Researcher: The binder covers a surface built from short helices, strands and loops on a RES family NAD+ phosphorylase from Acetobacteraceae.

The target, possibly one domain of the protein, is: MDQVTGWQICREGQVELSGAKAQDGQRWNSPGRALVYLSEHPALAVLEARVHLDMPYAEVTHNHVLVRVALPADVEVVAAMPEDPRAIGDGWIAGGRSAVLSVPSMVLQQGRNLLLNPAHPRAQEVRIVAITPFRFDARLWGGCP

The starting 71-residue minibinder is: SGDSREEKLQELYELLNEYEEDFDALFDNAPQEEFNDFLNEMFAALAEAKTKEELREEFEALLEEYLEMIS

Predicted starting complex, target first:
């Protein structure tokens, strides 16, 4: 009711909600700003993780987990991809406007990523609901044309 | 020939939204290995289907199979 679900693929041992993994800066946050990147759907989380594995399948270390996260239903929506997503994300973090920002995915048209501001007062409501081992299938690397 | 990667991905997104309750039931009730197998089979279907119609058929069959397993 007062919750939405976010999903993330990450490596075993790297599960965290502090936003430390993003502190070097990503699409929606400058270096030095903590932010947690989640997806609205587990399939999207898998695709997002796949696109960041810039290596042949044979070199992939198979130690990933799928994480289900309960988030407060305190969500601001960015309807369309802005010209400067980093500036938008930085401003939203600094302004403390909502706990969660729903943003477009570059990976799956009409898909939404859910960004958690760990510094927001409602971030303390966030819980990890489940952590499930996940193994990428090789066909994600060399799908048939 | 067939549908483009983008067209198939769009269809997959529509399927995930259309069957959201079934997908949630599968996540909540399947053993974790079986759920992960479902996700990987879904991506295999995405890669192997030539058209969005074929993808839909494969996805629906796959979902039914896994839901039956947990019912």
């Amino acid at each position: 009711m007062d919750q939405v679900t976010g999903w993330q693929i990450c490596r075993e041992g790297q599960v965290e909600l502090s936003g430390a993994k993003a502190q070097d800066g990503q699409r929606w946050n400058s270096p030095g700003r903590a932010l947690v990147y989640l997806s609205e759907h587990p399939a999207l989380a898998v695709l997002e993780a796949r696109v960041h594995l810039d290596m042949p399948y044979a070199e992939v270390t198979h130690n990933h987990v799928l994480v289900r996260v309960a988030l407060p239903a305190d969500v601001e929506v960015v309807a369309a991809m802005p010209e400067d997503p980093r500036a938008i994300g930085d401003g939203w973090i600094a302004g403390g406007r909502s706990a969660v920002l729903s943003v477009p995915s570059m990976v799956l048209q009409q898909g939404r990523n859910l960004l958690l501001n760990p510094a927001h007062p409602r971030a303390q409501e966030v819980r990890i609901v489940a952590i499930t081992p996940f193994r990428f299938d090789a066909r994600l690397w060399g799908g048939c044309p | 020939s067939g549908d483009s990667r983008e067209e198939k991905l769009q269809e997959l997104y529509e399927l995930l939204n259309e069957y959201e309750e079934d997908f949630d039931a599968l996540f909540d009730n399947a053993p974790q290995e079986e759920f992960n197998d479902f996700l990987n089979e879904m991506f295999a279907a995405l890669a192997e289907a030539k058209t969005k119609e074929e993808l839909r058929e494969e996805f629906e069959a796959l979902l039914e199979e896994y839901l039956e397993m947990i019912s």

How do they meet?

Modeller: The structures here are predictions, and every verdict on binding is computed from them rather than measured. The binder's first helix runs from target Leu108 and Gln110 past His41 to Trp7 and Arg68. Its second covers target Ala43, Val46, Leu47 and the stretch from Thr132 to Leu140. Each round is compared with the parent sequence, the best design so far.

Researcher: Is the N40I variant a stronger or weaker binder than the starting design?

Modeller: Weaker, by prediction. Binder Asn40, in the second helix, lies against target Phe134 and Asp137 and hydrogen-bonds to the backbone of Arg135 and Asp137. Isoleucine's side chain cannot make those bonds, which may be why the variant has no reliable placement.

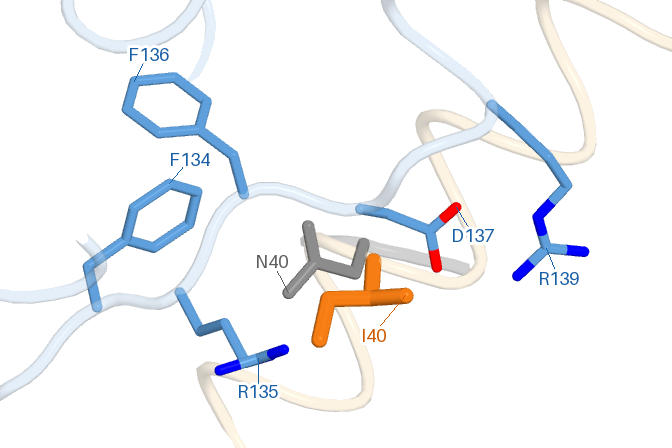
N40I overlaid on the parent's pose near target Phe134, Arg135 and Asp137, with the old side chain gray, the new one orange and target residues blue. Only one of the repeated predictions is pictured each time, with dashes for its possible hydrogen bonds; the text counts only contacts that most of the models share.

Researcher: True or false: N40I together with L46F weakens binding.

Modeller: True, the pair is predicted to bind more weakly. Binder Leu46, also in the second helix, has no consistent target contact, and the variant's position is uncertain. A larger ring there evidently does not make up for replacing Asn40.

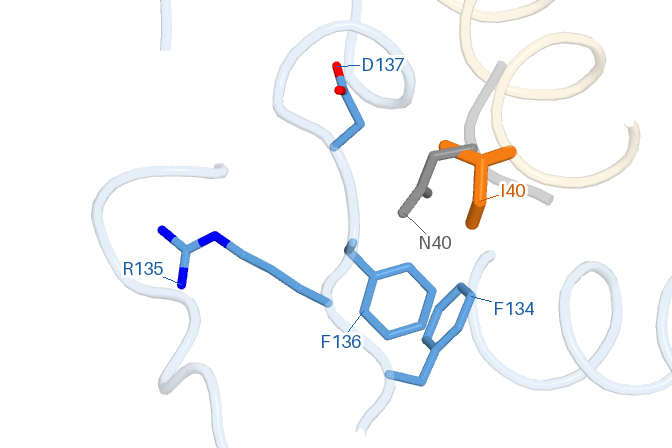
N40I beside target Phe134, Arg135, Phe136 and Asp137.

Researcher: Does the F27D variant still hold onto the target as well as before?

Modeller: No, its predicted hold is poorer. Binder Phe27, in the first helix, rests against target Trp7 and Arg68. Aspartate might in principle pair with the arginine, but no dependable arrangement emerges. Losing the broad aromatic face is the likely cost.

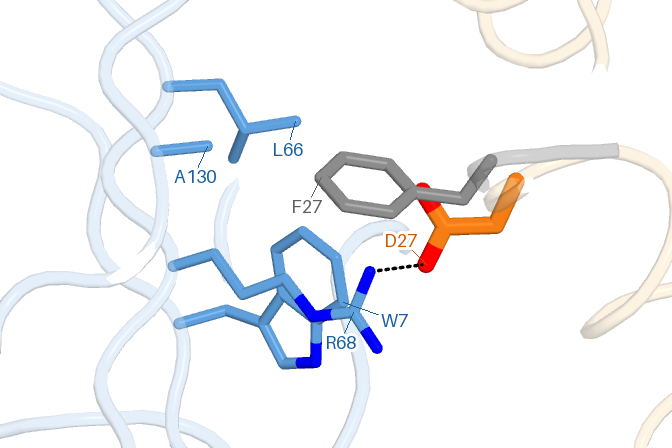
F27D with target Trp7, Leu66 and Arg68.

Researcher: Is Q32A stronger or weaker than the parent sequence?

Modeller: Neither, it is computed to be about on par. Binder Gln32, early in the second helix, touches target Thr132 and Pro133, while alanine reaches only Thr132. The long amide seems to add little. The starting design remains the parent sequence.

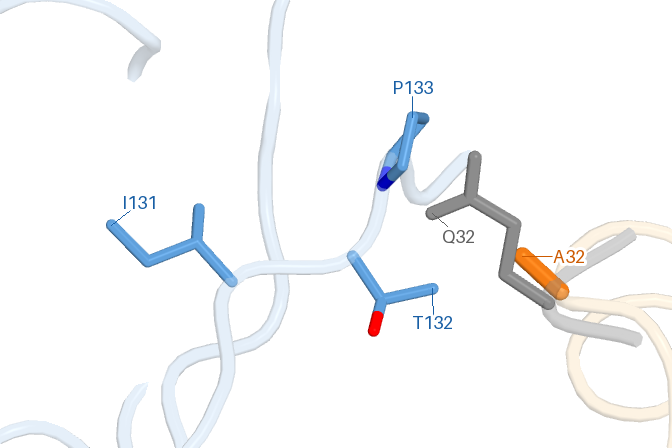
Q32A beside target Thr132 and Pro133.

Researcher: True or false: combining F27M and L39E makes a weaker binder.

Modeller: True, in the prediction. Methionine replaces the binder's ring against target Trp7 and Arg68, and glutamate puts a charge where binder Leu39, in the second helix, meets target Phe134. Either could spoil the packing, but no trustworthy complex shows which.

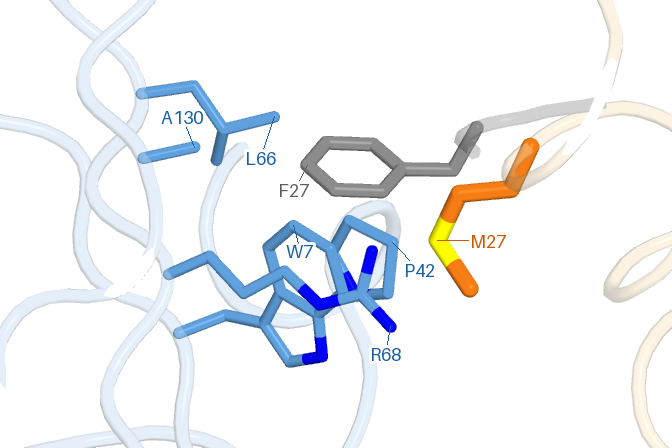
F27M with target Trp7, Leu66 and Arg68.

Researcher: With D28V, does the binder hold on as well?

Modeller: No, it is expected to hold less well. Binder Asp28, in the first helix, forms a salt bridge with target Arg68. The variant's placement is unresolved, but valine has no charge to offer, suggesting that the pairing matters.

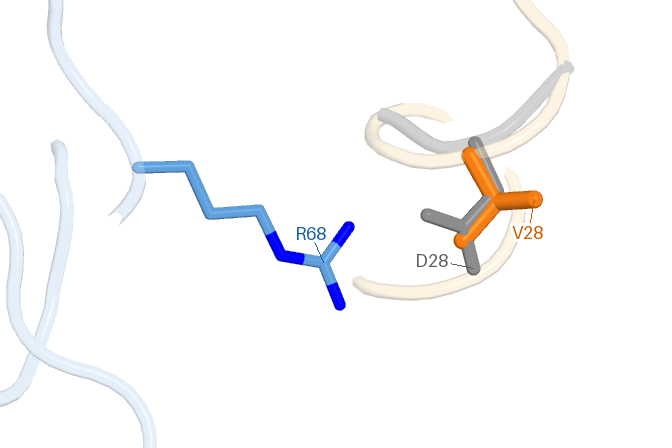
D28V overlaid on the parent's pose beside target Arg68.

Researcher: Does L12F with Q32A give a stronger or weaker binder?

Modeller: A stronger one, as modelled. Binder Leu12, in the first helix, makes no regular contact, whereas phenylalanine just reaches target Leu47 and Leu108. Binder Ala32 keeps touching Thr132. Elsewhere, binder Leu16 gains target Ala43 and Phe27 gains Leu66 and Thr132, though Phe23 loses Pro42. Since Q32A alone changes little, the new ring probably drives the gain. Both substitutions enter the parent sequence.

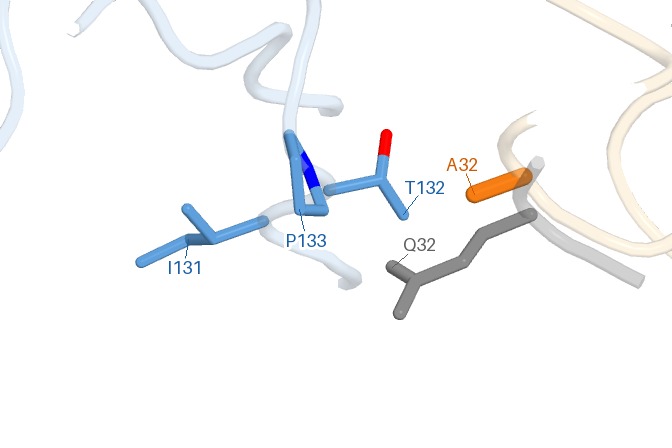
Q32A with target Ile131, Thr132 and Pro133.

Researcher: True or false: F23Q weakens the binder's grip.

Modeller: True, and the predicted loss is large. Binder Phe23, in the first helix, sits against target His41. Glutamine is polar and flexible, and the variant cannot be placed with confidence. Ring-to-ring packing may be what this spot needs.

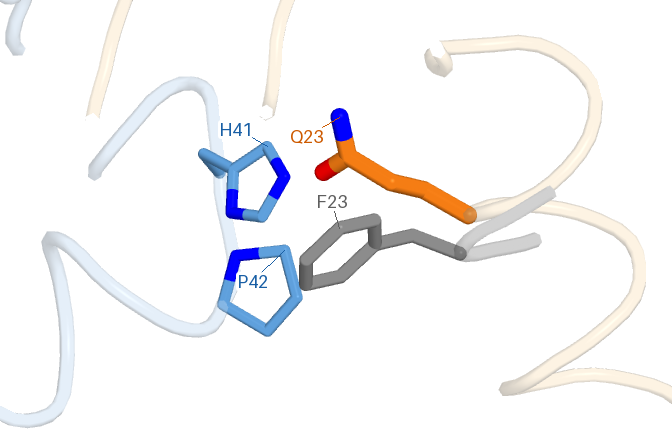
F23Q overlaid on the parent's pose near target His41 and Pro42.

Researcher: Does the E48R variant hold on as well as its parent?

Modeller: Yes, and it is predicted to hold better. Binder Glu48, in the second helix, pairs with target Arg139 in the starting design but has no stable contact in this parent. Arginine puts a like charge near Arg139, normally unfavorable, so the contacts do not explain the gain. E48R is carried forward.

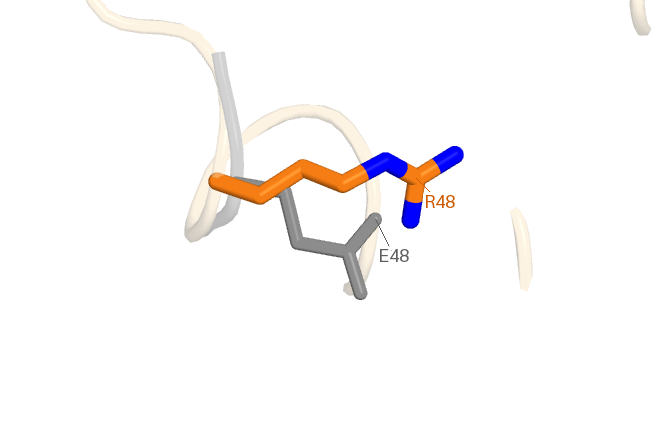
E48R, with no target residue close enough to be drawn.

Researcher: Is the variant with N36Y and N40G stronger or weaker?

Modeller: Far weaker, the prediction says. In the second helix, binder Asn36 touches target Phe134 and hydrogen-bonds to the backbone of Pro133, while Asn40 bonds to that of Arg135. Tyrosine is much bulkier, and glycine has no side chain and destabilizes helices. With both amides gone and no convincing placement, blame cannot be divided.

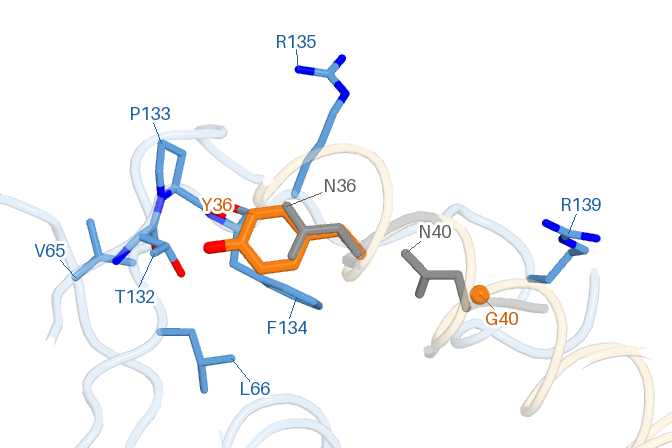
N36Y and N40G overlaid on the parent's pose near target Pro133, Phe134 and Arg135.

Researcher: True or false: D24H with F27L makes binding weaker.

Modeller: True, predicted binding falls sharply. In the first helix, binder Asp24 only grazes target Trp7 and Arg68, while Phe27 spans those plus Leu66, Ala130 and Thr132. Leucine may cover too little of that patch, and histidine removes a negative charge near the arginine. The variant's position is uncertain, and either could contribute.

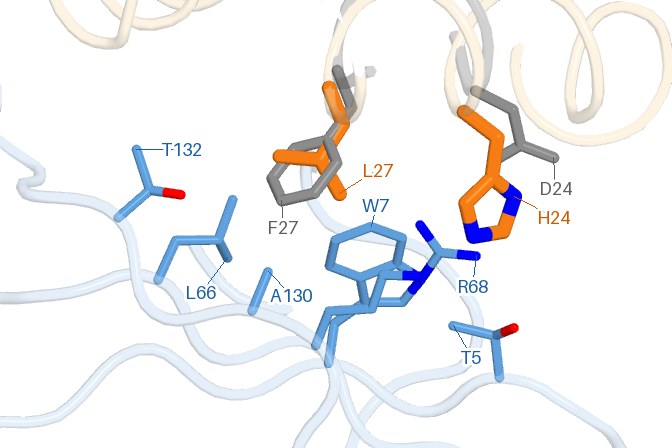
F27L and D24H with target Trp7, Leu66 and Arg68.

Researcher: Does a binder carrying L39I and E41D hold on as well?

Modeller: No, its modelled hold is weaker. Binder Leu39 touches target Ala43, whereas isoleucine meets Phe134 instead. Binder Glu41, in the same helix, forms a salt bridge with target Arg139, which aspartate preserves. Binder Asn40 gains a backbone bond to Asp137, but Phe12 loses Leu108 and Tyr13 loses its backbone bond to Gln110. Together, these conservative substitutions may shift how the binder sits.

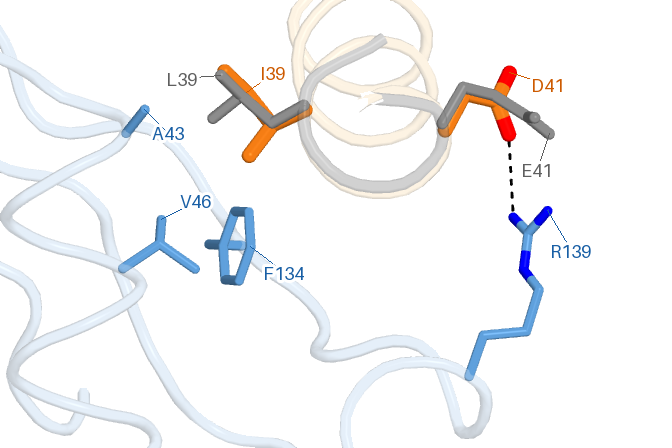
L39I and E41D with target Ala43, Phe134 and Arg139.

Researcher: Is F43V stronger or weaker than the parent sequence?

Modeller: Stronger, in the prediction. Binder Phe43, in the second helix, contacts target Ala43, Val46, Leu47 and Leu140, and valine keeps all but Ala43. Binder Phe12 now reaches Ala43, Gln10 hydrogen-bonds to Gln110, and Asn36 switches its backbone partner from Pro133 to Arg135, although Glu41 loses its salt bridge. A smaller nonpolar side chain may let the helices settle better. F43V joins the parent sequence.

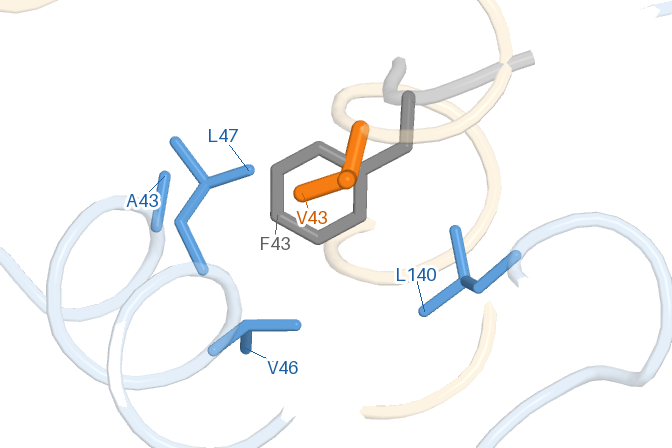
F43V with target Ala43, Val46, Leu47 and Leu140.

Researcher: True or false: F23H makes the binder weaker.

Modeller: True, much weaker as computed. Binder Phe23 leans on target His41, but histidine finds no lasting contact. Binder Phe27 also shifts to target Pro42, losing Leu66, Arg68 and Ala130. Given the glutamine result, this position seems to want a nonpolar ring, rather than any ring.

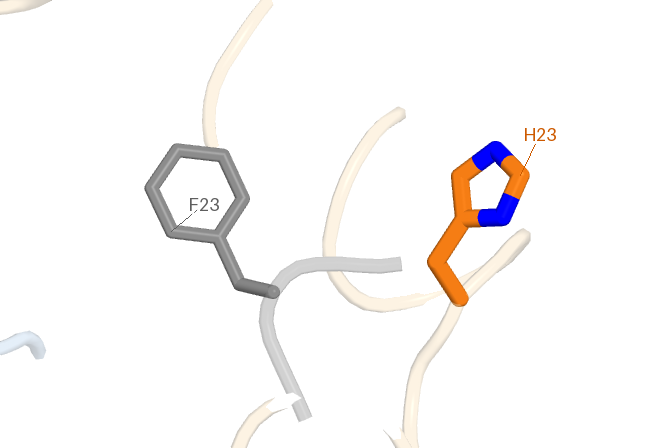
F23H with the old binder overlaid on the new pose and no target residue close enough to be drawn.

Researcher: Does the L39K variant still hold on as well?

Modeller: No, its expected hold is far poorer. Binder Leu39 now nestles among target Pro42, Ala43, Val46 and Phe134. Lysine would bring a charge into that nonpolar hollow, a plausible reason why no reliable complex emerges.

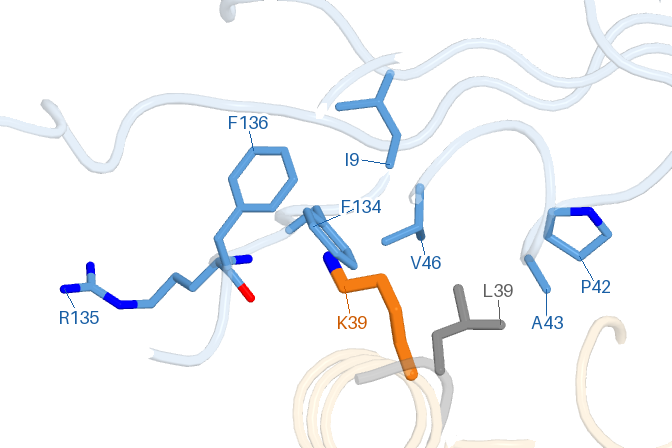
L39K overlaid on the parent's pose among target Pro42, Ala43, Val46 and Phe134.

Researcher: Is N40R a stronger or weaker binder?

Modeller: Much weaker, by prediction. Binder Asn40 bonds to the backbone of target Arg135 and Asp137 and lies against Phe136 and Asp137. Arginine keeps only the Arg135 bond and rests on Phe134. Binder Glu41 regains its salt bridge, but Gln10, Phe12 and Phe27 lose contacts. As the isoleucine and glycine variants also suggest, a short amide seems to fit this loop best.

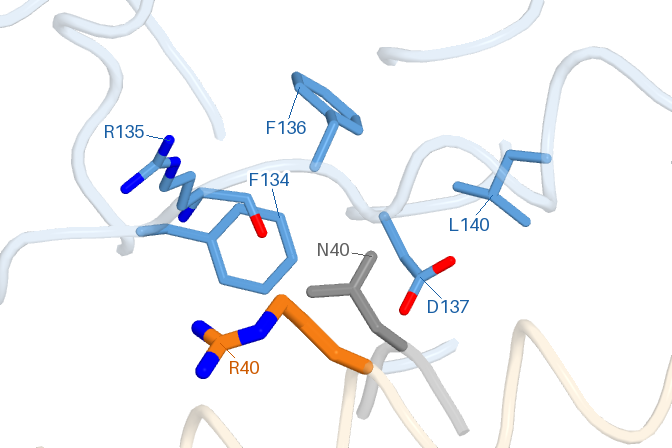
N40R with target Phe134, Arg135, Phe136 and Asp137.

Researcher: True or false: F23H with N36E weakens binding.

Modeller: True, by a wide predicted margin. Besides replacing the ring against target His41, this removes binder Asn36, which touches target Phe134 and bonds to the backbone of Arg135. Glutamate's side chain cannot donate a hydrogen bond. But the placement is uncertain and F23H alone is very costly, so this says little about N36E.

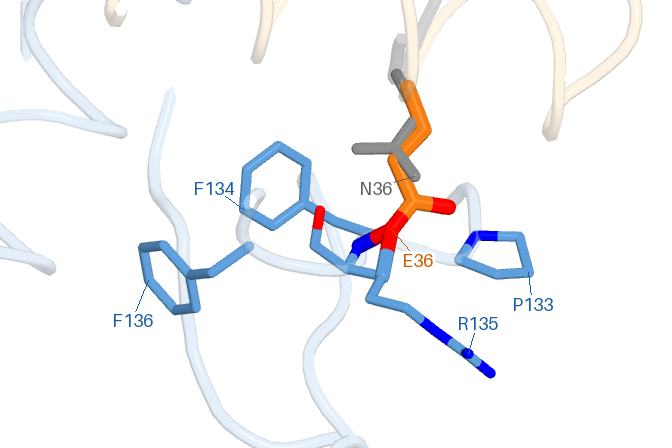
N36E beside target Pro133, Phe134 and Arg135.

Researcher: Does F27R hold onto the target as well as before?

Modeller: No, it is modelled to hold far less well. Binder Phe27 covers target Trp7, Leu66, Arg68 and Ala130. Arginine keeps only Trp7 and Arg68, and brings a like charge beside the latter. Binder Phe35 also loses Leu66, and Leu39 loses Phe134. Repulsion may add to the cost, but the missing ring is common to all the variants here.

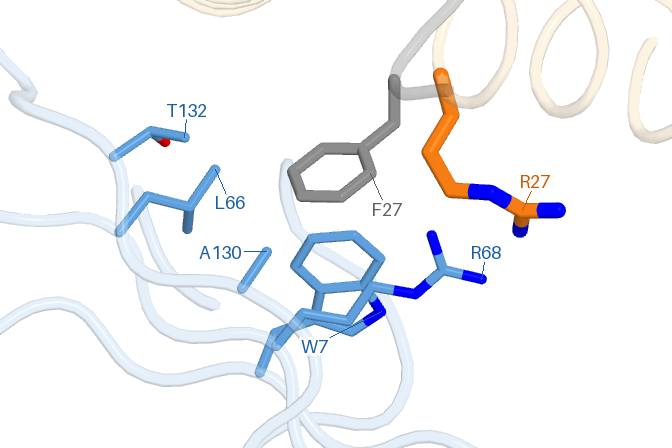
F27R with target Trp7, Leu66, Arg68 and Ala130.

Researcher: Is the A44V variant stronger or weaker than its parent?

Modeller: Stronger, as predicted. Binder Ala44, in the second helix, only brushes target Arg139 and Leu140. Valine sits firmly against both, and binder Glu41 recovers its salt bridge with Arg139. The extra methyl groups probably fill a small gap. A44V is kept.

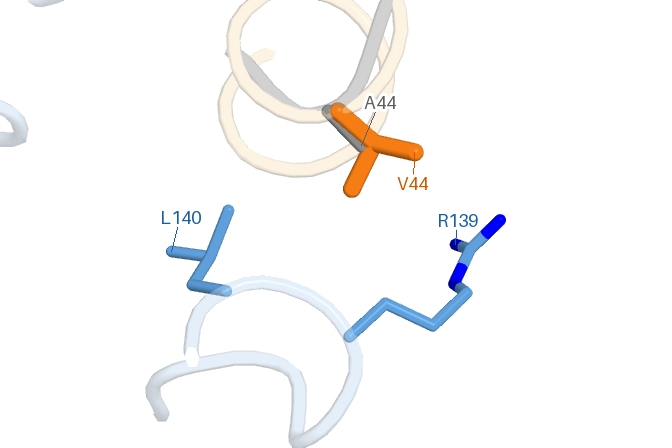
A44V with target Arg139 and Leu140.

Researcher: Where does that leave the design?

Modeller: The best design carries L12F, Q32A, F43V, A44V and E48R. Its modelled interface is confident, and it is predicted to bind far better than the starting design.

Its sequence is: SGDSREEKLQEFYELLNEYEEDFDALFDNAPAEEFNDFLNEMVVALARAKTKEELREEFEALLEEYLEMIS

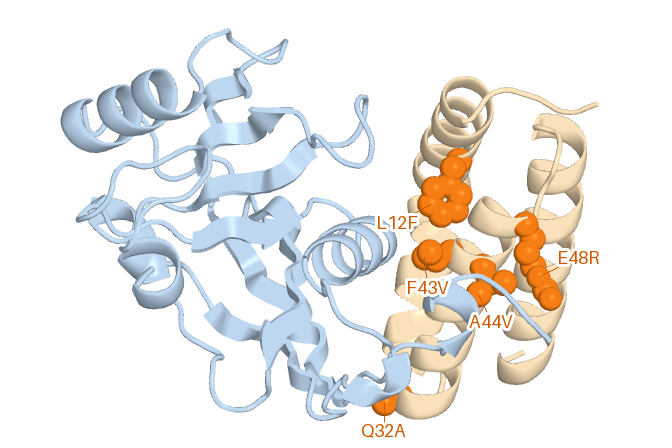
The whole final complex, with the target pale blue, the binder pale orange and the side chains that differ from the start as orange spheres.

Researcher: What does this target want from a binder?

Modeller: The predictions favor nonpolar side chains of well-matched size, with a few precise polar contacts. In the binder's first helix, that means phenylalanine at 12 against target Ala43 and Leu47, at 23 against His41, and at 27 across Trp7 and Arg68, with Asp28 pairing with Arg68. Binder Leu9, Gln10 and Tyr13 cover target Leu108 and Gln110, though their importance is untested.

In the second helix, they favor Leu39 in the hollow by target Val46 and Phe134, and compact valines at 43 and 44 beside Leu140. Binder Asn40 bonds to the target's loop backbone, as does Asn36, which is never changed alone. Position 32 tolerates alanine, and Arg48 helps for unclear reasons.

They argue against replacing the binder's rings at 23 and 27, removing the charge at 28, burying a charge at 39, or giving up the short amide at 40.